Client: The target is the sigma 54 modulation protein / S30EA ribosomal protein from Actinomycetes.

Its sequence: MSEPQDARTGILDEVLHLSGGFSEADRPWVREALSGLVPHLSRWDPESMLLDVSVKHRDGKEQQVTLRAELPGYPPLVAKATERNLERAMAEAKRQLIQQIEDEKKKREPKSNRLLRKKMT

The starting nanobody: EVQLVESGGGLVQPGGSLTLSCAASGFTVSEAAMAWYRQAPGKKRELVAAIFGDGYTIYMDSVKGRFTISRDNAKNSVYLQMNSLRAEDTAVYYCARFSSPGHLHASWGQGTLVTVSS

Computed backbone of the complex, before any changes:
Amino acid sequence: MSEPQDARTGILDEVLHLSGGFSEADRPWVREALSGLVPHLSRWDPESMLLDVSVKHRDGKEQQVTLRAELPGYPPLVAKATERNLERAMAEAKRQLIQQIEDEKKKREPKSNRLLRKKMT
Amino acid sequence: EVQLVESGGGLVQPGGSLTLSCAASGFTVSEAAMAWYRQAPGKKRELVAAIFGDGYTIYMDSVKGRFTISRDNAKNSVYLQMNSLRAEDTAVYYCARFSSPGHLHASWGQGTLVTVSS
């Protein structure tokens, strides 16, 4: 509890695995690029999560970033984005993963909140 | 109740091989992300390999090409084949399950010791 802001980025140090197309030399910028995920992961213990990032066709015309997340109680989450610019592909994959996490969160709201949302269809 | 039981550890010479087994009960291994972690004395526990529900696998860099994670759905078991073992692989190896409804923690086995020494 001694360093709150370092603790926020510290969760990615524990759960983020870099695979296919990335190496440990990439970790500082990947951690920064994915830092926006941290607020969405706060309800889980780091030892209970797996997060993986990989890229295909790196340095080519269509760089494809894939993010995979295993979060307790959720189905497997996979987000993919293809862009010419790697930073843009990473940002889009991150945005998609955040959306998937938030969608799953809404499905698991307290029963009273779920009944209020059941007003249509 | 979830139970994970590791086996197959032991003493082996450098360059040798071992197969670790993790027998699971209380859930179906093919519906979970399963992983092997290891912890050497005085060090943090570290991910060695994982197999996701869809069969995608990941490995830490230092074991890639030497270790293979697999599962046998009929036996509800996960394995770690360890080849070309080195002294740095000496650790207690733990089987873990992630993705548990209603739980904020992974399920862990009790561990099996692997010692790589001449």

Consultant: All the structures and binding outcomes here are computed from models of the complex, not measured.

Client: Numbering sequentially along each chain, what does Phe98His in the binder's CDR3 do?

Consultant: It scores above the start. Phe98 rests against the target's Ser48, Met49 and Leu50, whereas histidine only grazes these, along with Glu47 and Pro72. Elsewhere, the binder's Gly53 gains a backbone hydrogen bond to target Glu70, and its Tyr56 settles against target Asp52. The smaller ring may let CDR2 seat better. This design becomes the baseline.

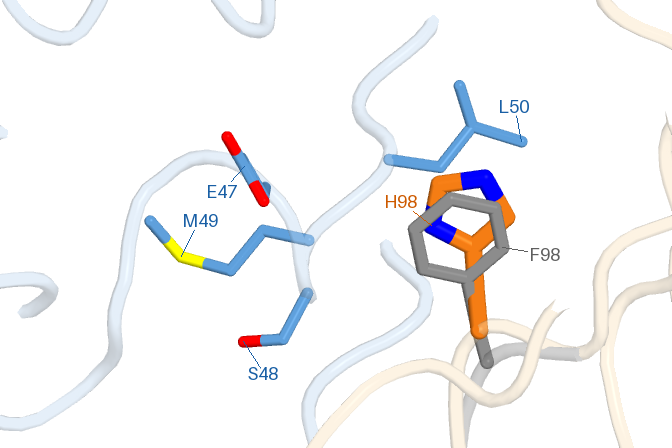
Phe98His beside target Glu47, Ser48, Met49 and Leu50, with the old side chain gray, the new one orange and target residues blue. Throughout, dashed lines are the polar contacts of just the one model drawn; the text counts only contacts that most of the models share.

Client: What about Gly53Thr/Ser99Ala, in CDR2 and CDR3?

Consultant: The calculation favors the pair. Thr53 keeps the backbone hydrogen bond to target Glu70 and adds a side chain that both touches and hydrogen-bonds to it. Ala99 sits against target Glu70, Leu71 and Pro72, which serine only brushes, and forms a backbone-to-backbone hydrogen bond with target Ser48. Either swap could be responsible, and both are carried forward.

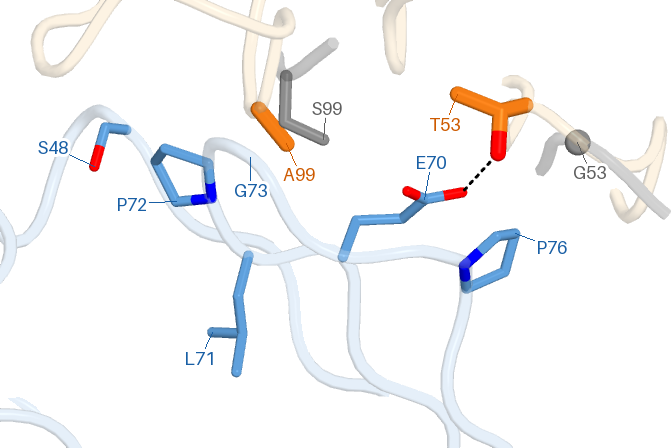
Gly53Thr/Ser99Ala with target Ser48, Glu70, Leu71, Pro72 and Pro76.

Client: How does Ile58Lys in CDR2 fare?

Consultant: It ranks far lower than the baseline. Ile58 lies against His17 and Asp52, both on target strands, while the lysine design has no reliable predicted placement. A nearby aspartate might seem to invite a positive charge, but the spot appears to prefer compact, nonpolar packing.

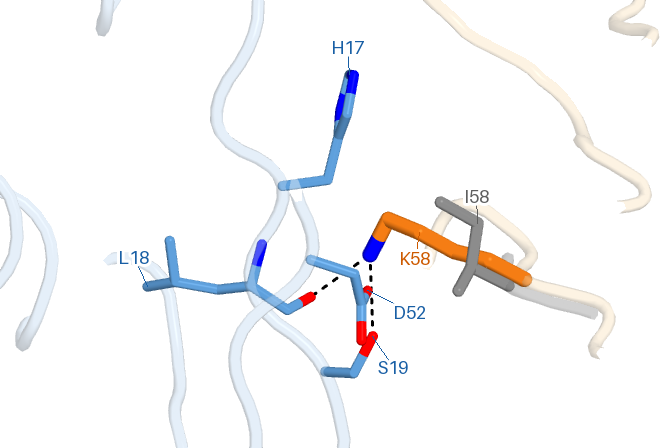
Ile58Lys near target His17, Leu18, Ser19 and Asp52.

Client: And His98Tyr/Ala106Val, both in CDR3?

Consultant: That design is strongly disfavored. In the baseline, His98 hydrogen-bonds to the backbone of target Glu47 and touches Leu50, while binder Ala106 also leans on Glu47. Both swaps add bulk near the same target helix, so crowding is plausible, but the modeled complex is too uncertain to show it.

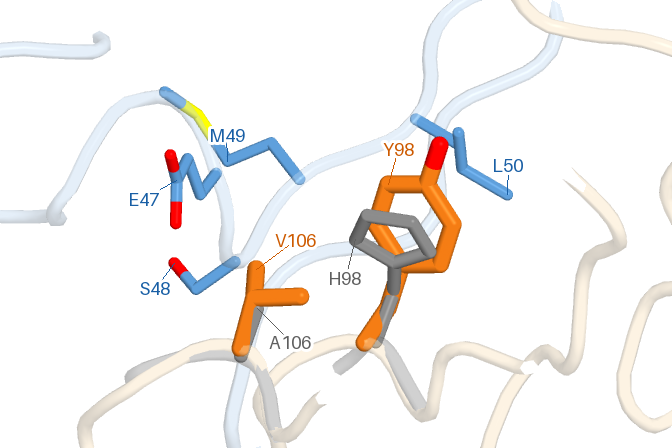
His98Tyr/Ala106Val laid onto the baseline pose, beside target Glu47, Ser48, Met49 and Leu50.

Client: What happens with Thr53Pro in CDR2?

Consultant: It scores far below the baseline, and no dependable pose emerges. Thr53 holds target Glu70 through both backbone and side chain. Proline has neither a backbone NH nor a hydroxyl to offer a carboxylate, and it restricts the loop's shape, any of which could explain the drop.

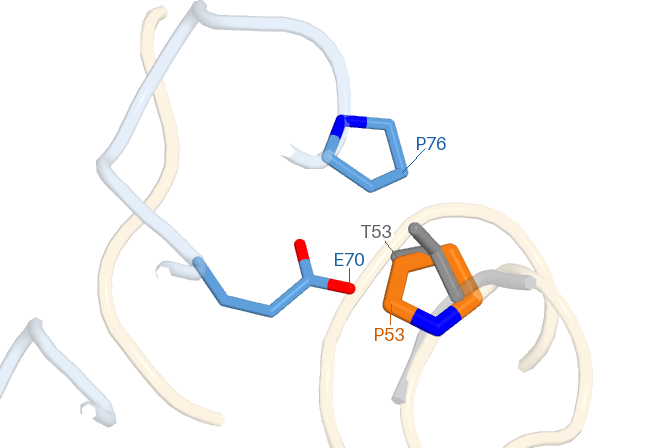
Thr53Pro laid onto the baseline pose, with target Glu70 and Pro76.

Client: How about Tyr56Asn/His98Tyr, spanning CDR2 and CDR3?

Consultant: This ranks far lower, with no trustworthy placement. Tyr56 hydrogen-bonds to target Asp52 and lies against both Asp52 and Arg68, a reach that asparagine probably lacks. Tyrosine at 98 may also disturb the bond to target Glu47. His98Tyr has now appeared in two disfavored pairs, but neither isolates it.

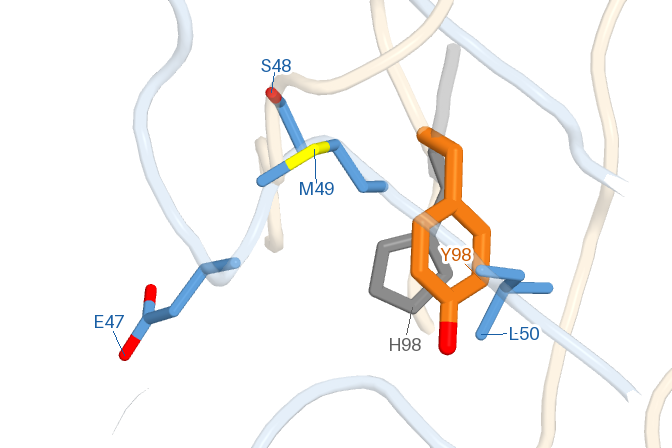
His98Tyr laid onto the baseline pose, near target Glu47 through Leu50.

Client: What does Tyr56Ala do alone?

Consultant: The calculation strongly disfavors it. Alanine removes both the ring that covers target Asp52 and Arg68 and the hydroxyl that can bond to Asp52, and the binder no longer docks convincingly. As a single swap, it shows how much the predicted interface depends on this side chain.

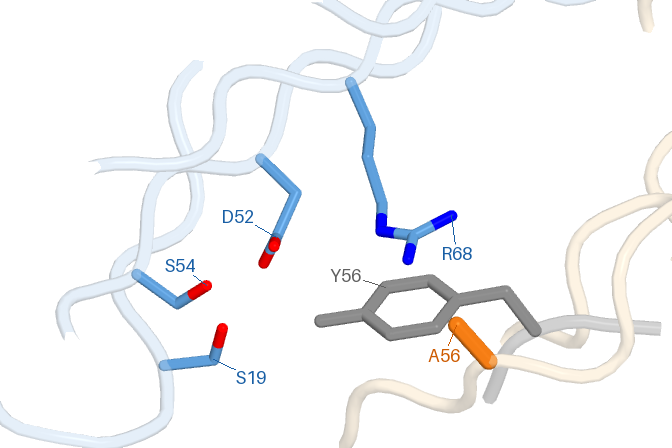
Tyr56Ala facing target Ser19, Asp52, Ser54 and Arg68.

Client: And His105Lys in CDR3?

Consultant: It ranks about level with the baseline, so histidine stays. His105 hydrogen-bonds to Asp45 in a target loop, while lysine simply rests against that residue. The opposite charges produce no modeled salt bridge, and one contact seems to substitute for the other.

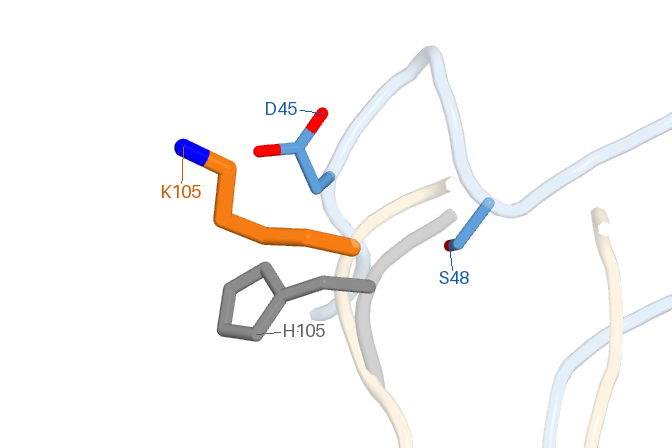
His105Lys beside target Asp45 and Ser48.

Client: Where does Tyr56Phe/Tyr59Trp, in CDR2, land?

Consultant: It scores below the baseline. Phe56 still covers target Asp52 and Arg68 but loses the hydrogen bond to Asp52. Position 59 bonds to target His17 through its backbone, and tryptophan preserves that. The missing hydroxyl at 56 is the likelier cause, though a cost from tryptophan cannot be excluded.

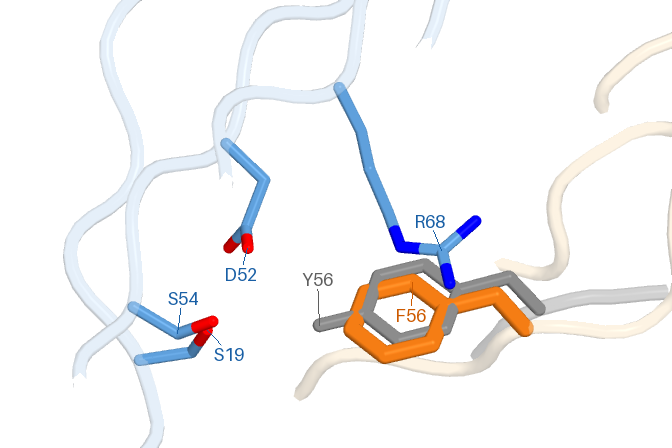
Tyr56Phe with target Ser19, Asp52, Ser54 and Arg68.

Client: What about His98Lys in CDR3?

Consultant: Lysine ranks higher and joins the baseline. It keeps histidine's hydrogen bond to the backbone of target Glu47 and its contact with Leu50, and adds packing against Glu47 and Ser48. Binder Ala50 also meets target Leu50, although binder Asp61 comes near the like-charged target Glu24. A flexible chain with a positive tip plausibly suits this partly nonpolar, partly acidic patch, even without a salt bridge.

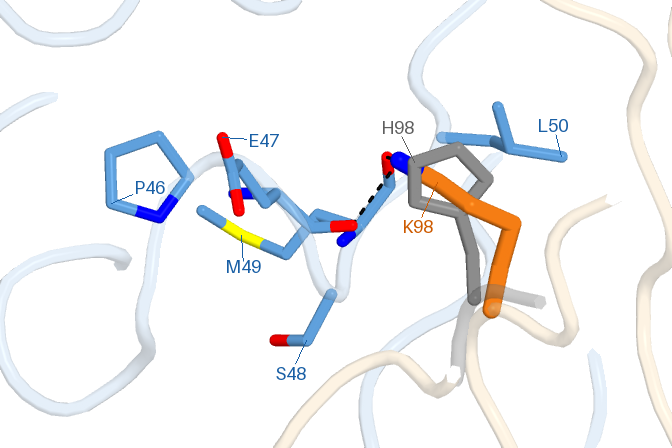
His98Lys alongside target Pro46, Glu47, Ser48, Met49 and Leu50.

Client: How does Tyr56Glu/Leu104His, in CDR2 and CDR3, compare with that?

Consultant: It scores far below, and its pose is unresolved. In this baseline, Tyr56 hydrogen-bonds to target Ser19 as well as Asp52, and Leu104 bonds to target Ser48 through its backbone. Glutamate removes the ring and would put a negative charge near Asp52. That seems the larger problem, but the swaps are not separated.

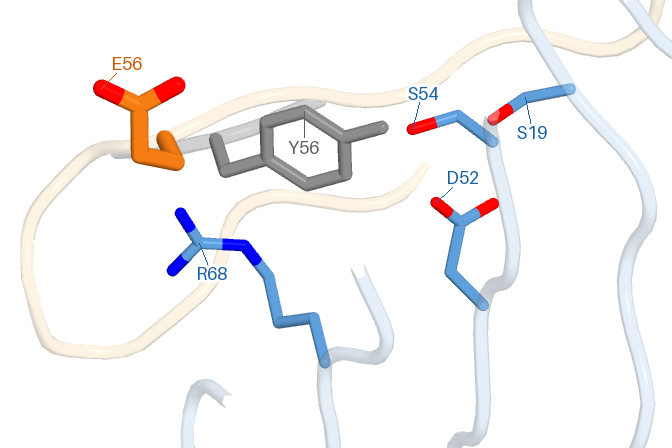
Tyr56Glu near target Ser19, Asp52, Ser54 and Arg68.

Client: And Tyr59Gln/Ala99Leu, in the same two loops?

Consultant: The pair is heavily disfavored. Gln59 loses the backbone bond to target His17 and finds no lasting replacement. Leu99 still touches target Glu70, Leu71 and Pro72, but alanine's backbone bond to Ser48 is gone. The binder's Ala106 and Trp108 also come away from target Glu47. Side-chain swaps can evidently cost backbone bonds, perhaps by shifting the loops.

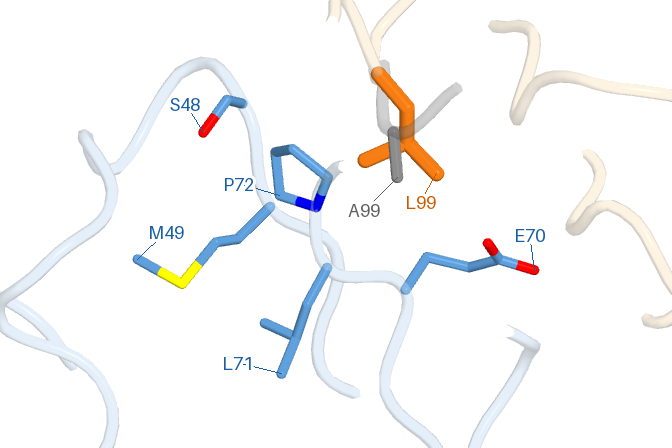
Ala99Leu among target Ser48, Met49, Glu70, Leu71 and Pro72.

Client: What of Ala33Thr/Lys98Leu, in CDR1 and CDR3?

Consultant: It ranks far lower, without a credible docked arrangement. Ala33 sits against target Glu70, where a branched threonine may not fit. Leucine could in principle still touch target Leu50, but it lacks lysine's amino group for bonding to the Glu47 backbone. Either change could account for the result.

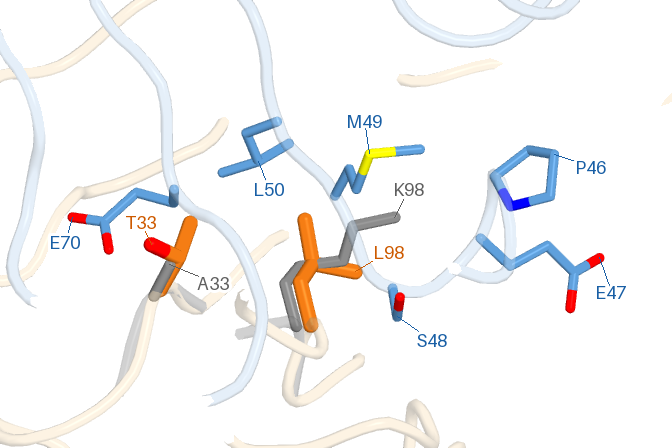
Ala33Thr/Lys98Leu laid onto the baseline pose, with target Pro46 through Leu50 and Glu70.

Client: How does Ile58Gln do in CDR2?

Consultant: It scores far below the baseline. Glutamine keeps the contact with target His17 and trades isoleucine's packing against Asp52 for a hydrogen bond. Those contacts alone do not explain so large a drop. Taken with the lysine result, it suggests that burying a polar group here costs more than a hydrogen bond repays.

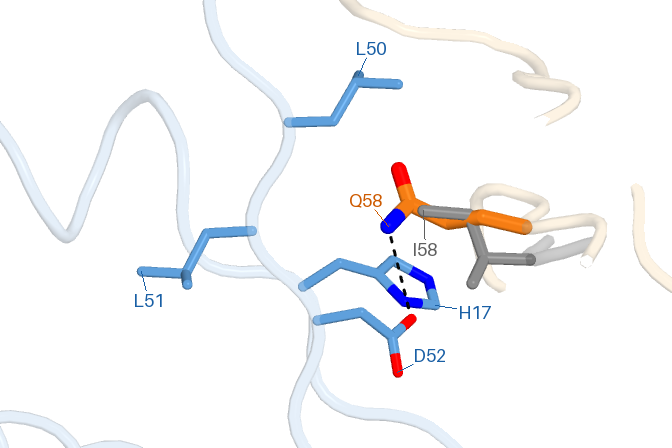
Ile58Gln beside target His17, Leu50, Leu51 and Asp52.

Client: And Tyr56Asp, in the same loop?

Consultant: Aspartate is strongly disfavored, and the model cannot place the binder with confidence. Such a short side chain is unlikely to reproduce tyrosine's bonds to target Ser19 and Asp52. Target Arg68 might attract it, but Asp52 would be expected to repel it.

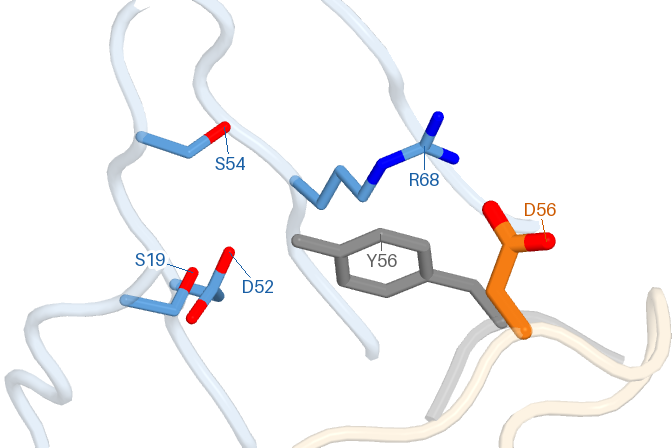
Tyr56Asp laid onto the baseline pose, facing target Ser19, Asp52, Ser54 and Arg68.

Client: What about Tyr56Leu?

Consultant: This design also ranks far lower. Leucine retains contact with target Asp52 and Arg68 but loses the hydrogen bonds to Ser19 and Asp52. Binder His103 gains a backbone bond with target Gly73, while binder Ala106 and Trp108 lose their hold on target Glu47. Nonpolar packing alone appears insufficient at 56.

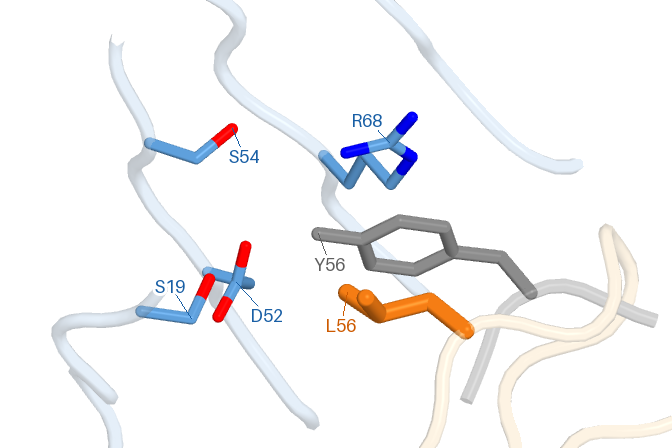
Tyr56Leu with target Ser19, Asp52, Ser54 and Arg68.

Client: How does Ile58Ala/Ala99Leu, in CDR2 and CDR3, turn out?

Consultant: It scores far below the baseline and yields no reliable complex. Alanine would give up much of isoleucine's packing against target His17 and Asp52, and Leu99 may again disturb the backbone bond to target Ser48. Both designs containing Leu99 carry another swap, so its own share is uncertain.

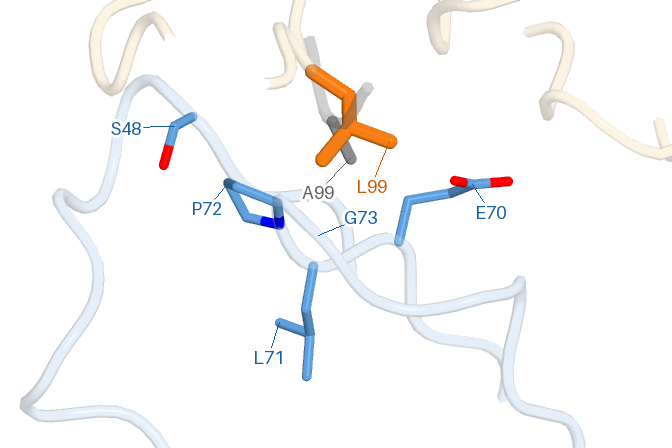
Ala99Leu near target Ser48, Glu70, Leu71, Pro72 and Gly73.

Client: And Ala99His/Leu104Gln, both in CDR3?

Consultant: The calculation favors this pair, and both are kept. His99 gives up alanine's backbone bond to target Ser48, but stays against Glu70, Leu71 and Pro72 and adds a hydrogen bond to Glu70. Gln104 retains the backbone bond from 104 to Ser48 and now touches Pro72. Binder Ala106 gains a backbone bond to Ser48 too, and binder Asp54 meets target Pro76. Position 99 can therefore take a larger residue, perhaps when it bonds to Glu70, though neither swap can be credited alone.

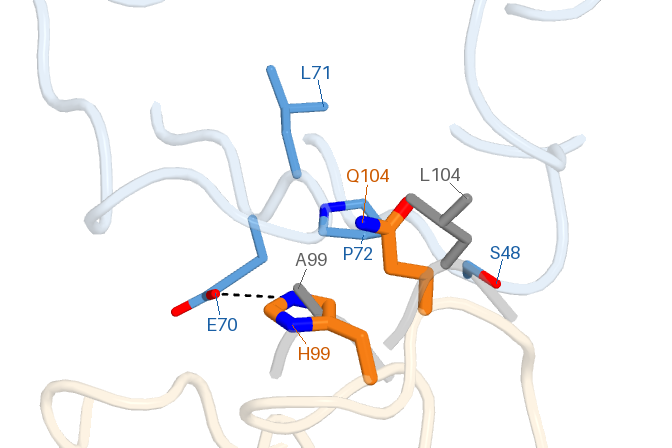
Ala99His/Leu104Gln with target Ser48, Glu70, Leu71 and Pro72.

Client: Which design ranks highest overall?

Consultant: That one, which carries Gly53Thr/Phe98Lys/Ser99His/Leu104Gln relative to the start. It scores far above the starting design, and its interface is predicted with confidence.

Its sequence: EVQLVESGGGLVQPGGSLTLSCAASGFTVSEAAMAWYRQAPGKKRELVAAIFTDGYTIYMDSVKGRFTISRDNAKNSVYLQMNSLRAEDTAVYYCARKHSPGHQHASWGQGTLVTVSS

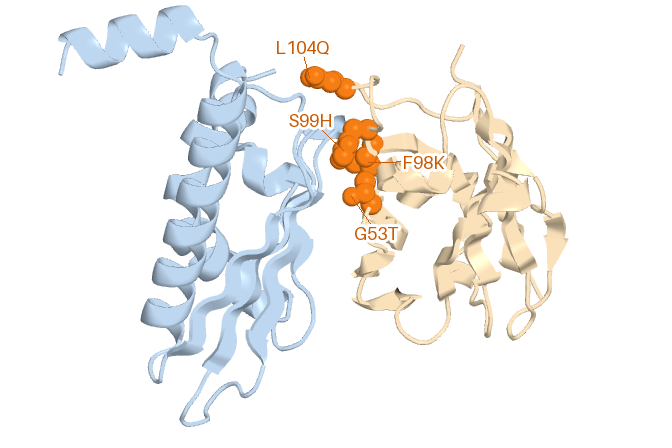
The whole final complex, with the target pale blue, the binder pale orange and side chains that differ from the start as orange spheres.

Client: So what does this target want from a binder?

Consultant: The predictions favor close packing combined with hydrogen bonds to the target's acidic residues. In the binder's CDR2, that means tyrosine at 56, with its ring against target Asp52 and Arg68 and its hydroxyl free to bond, and nonpolar isoleucine at 58 against His17 and Asp52. Around target Glu70, they favor the donors Thr53 and His99, each introduced with a partner swap, alongside packing from binder Ala33 and Phe52.

In CDR3, lysine is preferred at 98, where it reaches the backbone of target Glu47 while lying along Ser48 and Leu50. The top design also has backbone bonds from binder positions 98, 104 and 106 to Ser48 and from 59 to His17, with framework Trp108 holding Glu47. Position 105 accepts histidine or lysine.

The predictions argue against proline at 53, small, acidic or aliphatic residues at 56, and lysine or glutamine at 58. Tyrosine or leucine at 98 and leucine at 99 are suspect too, though only on the evidence of paired swaps.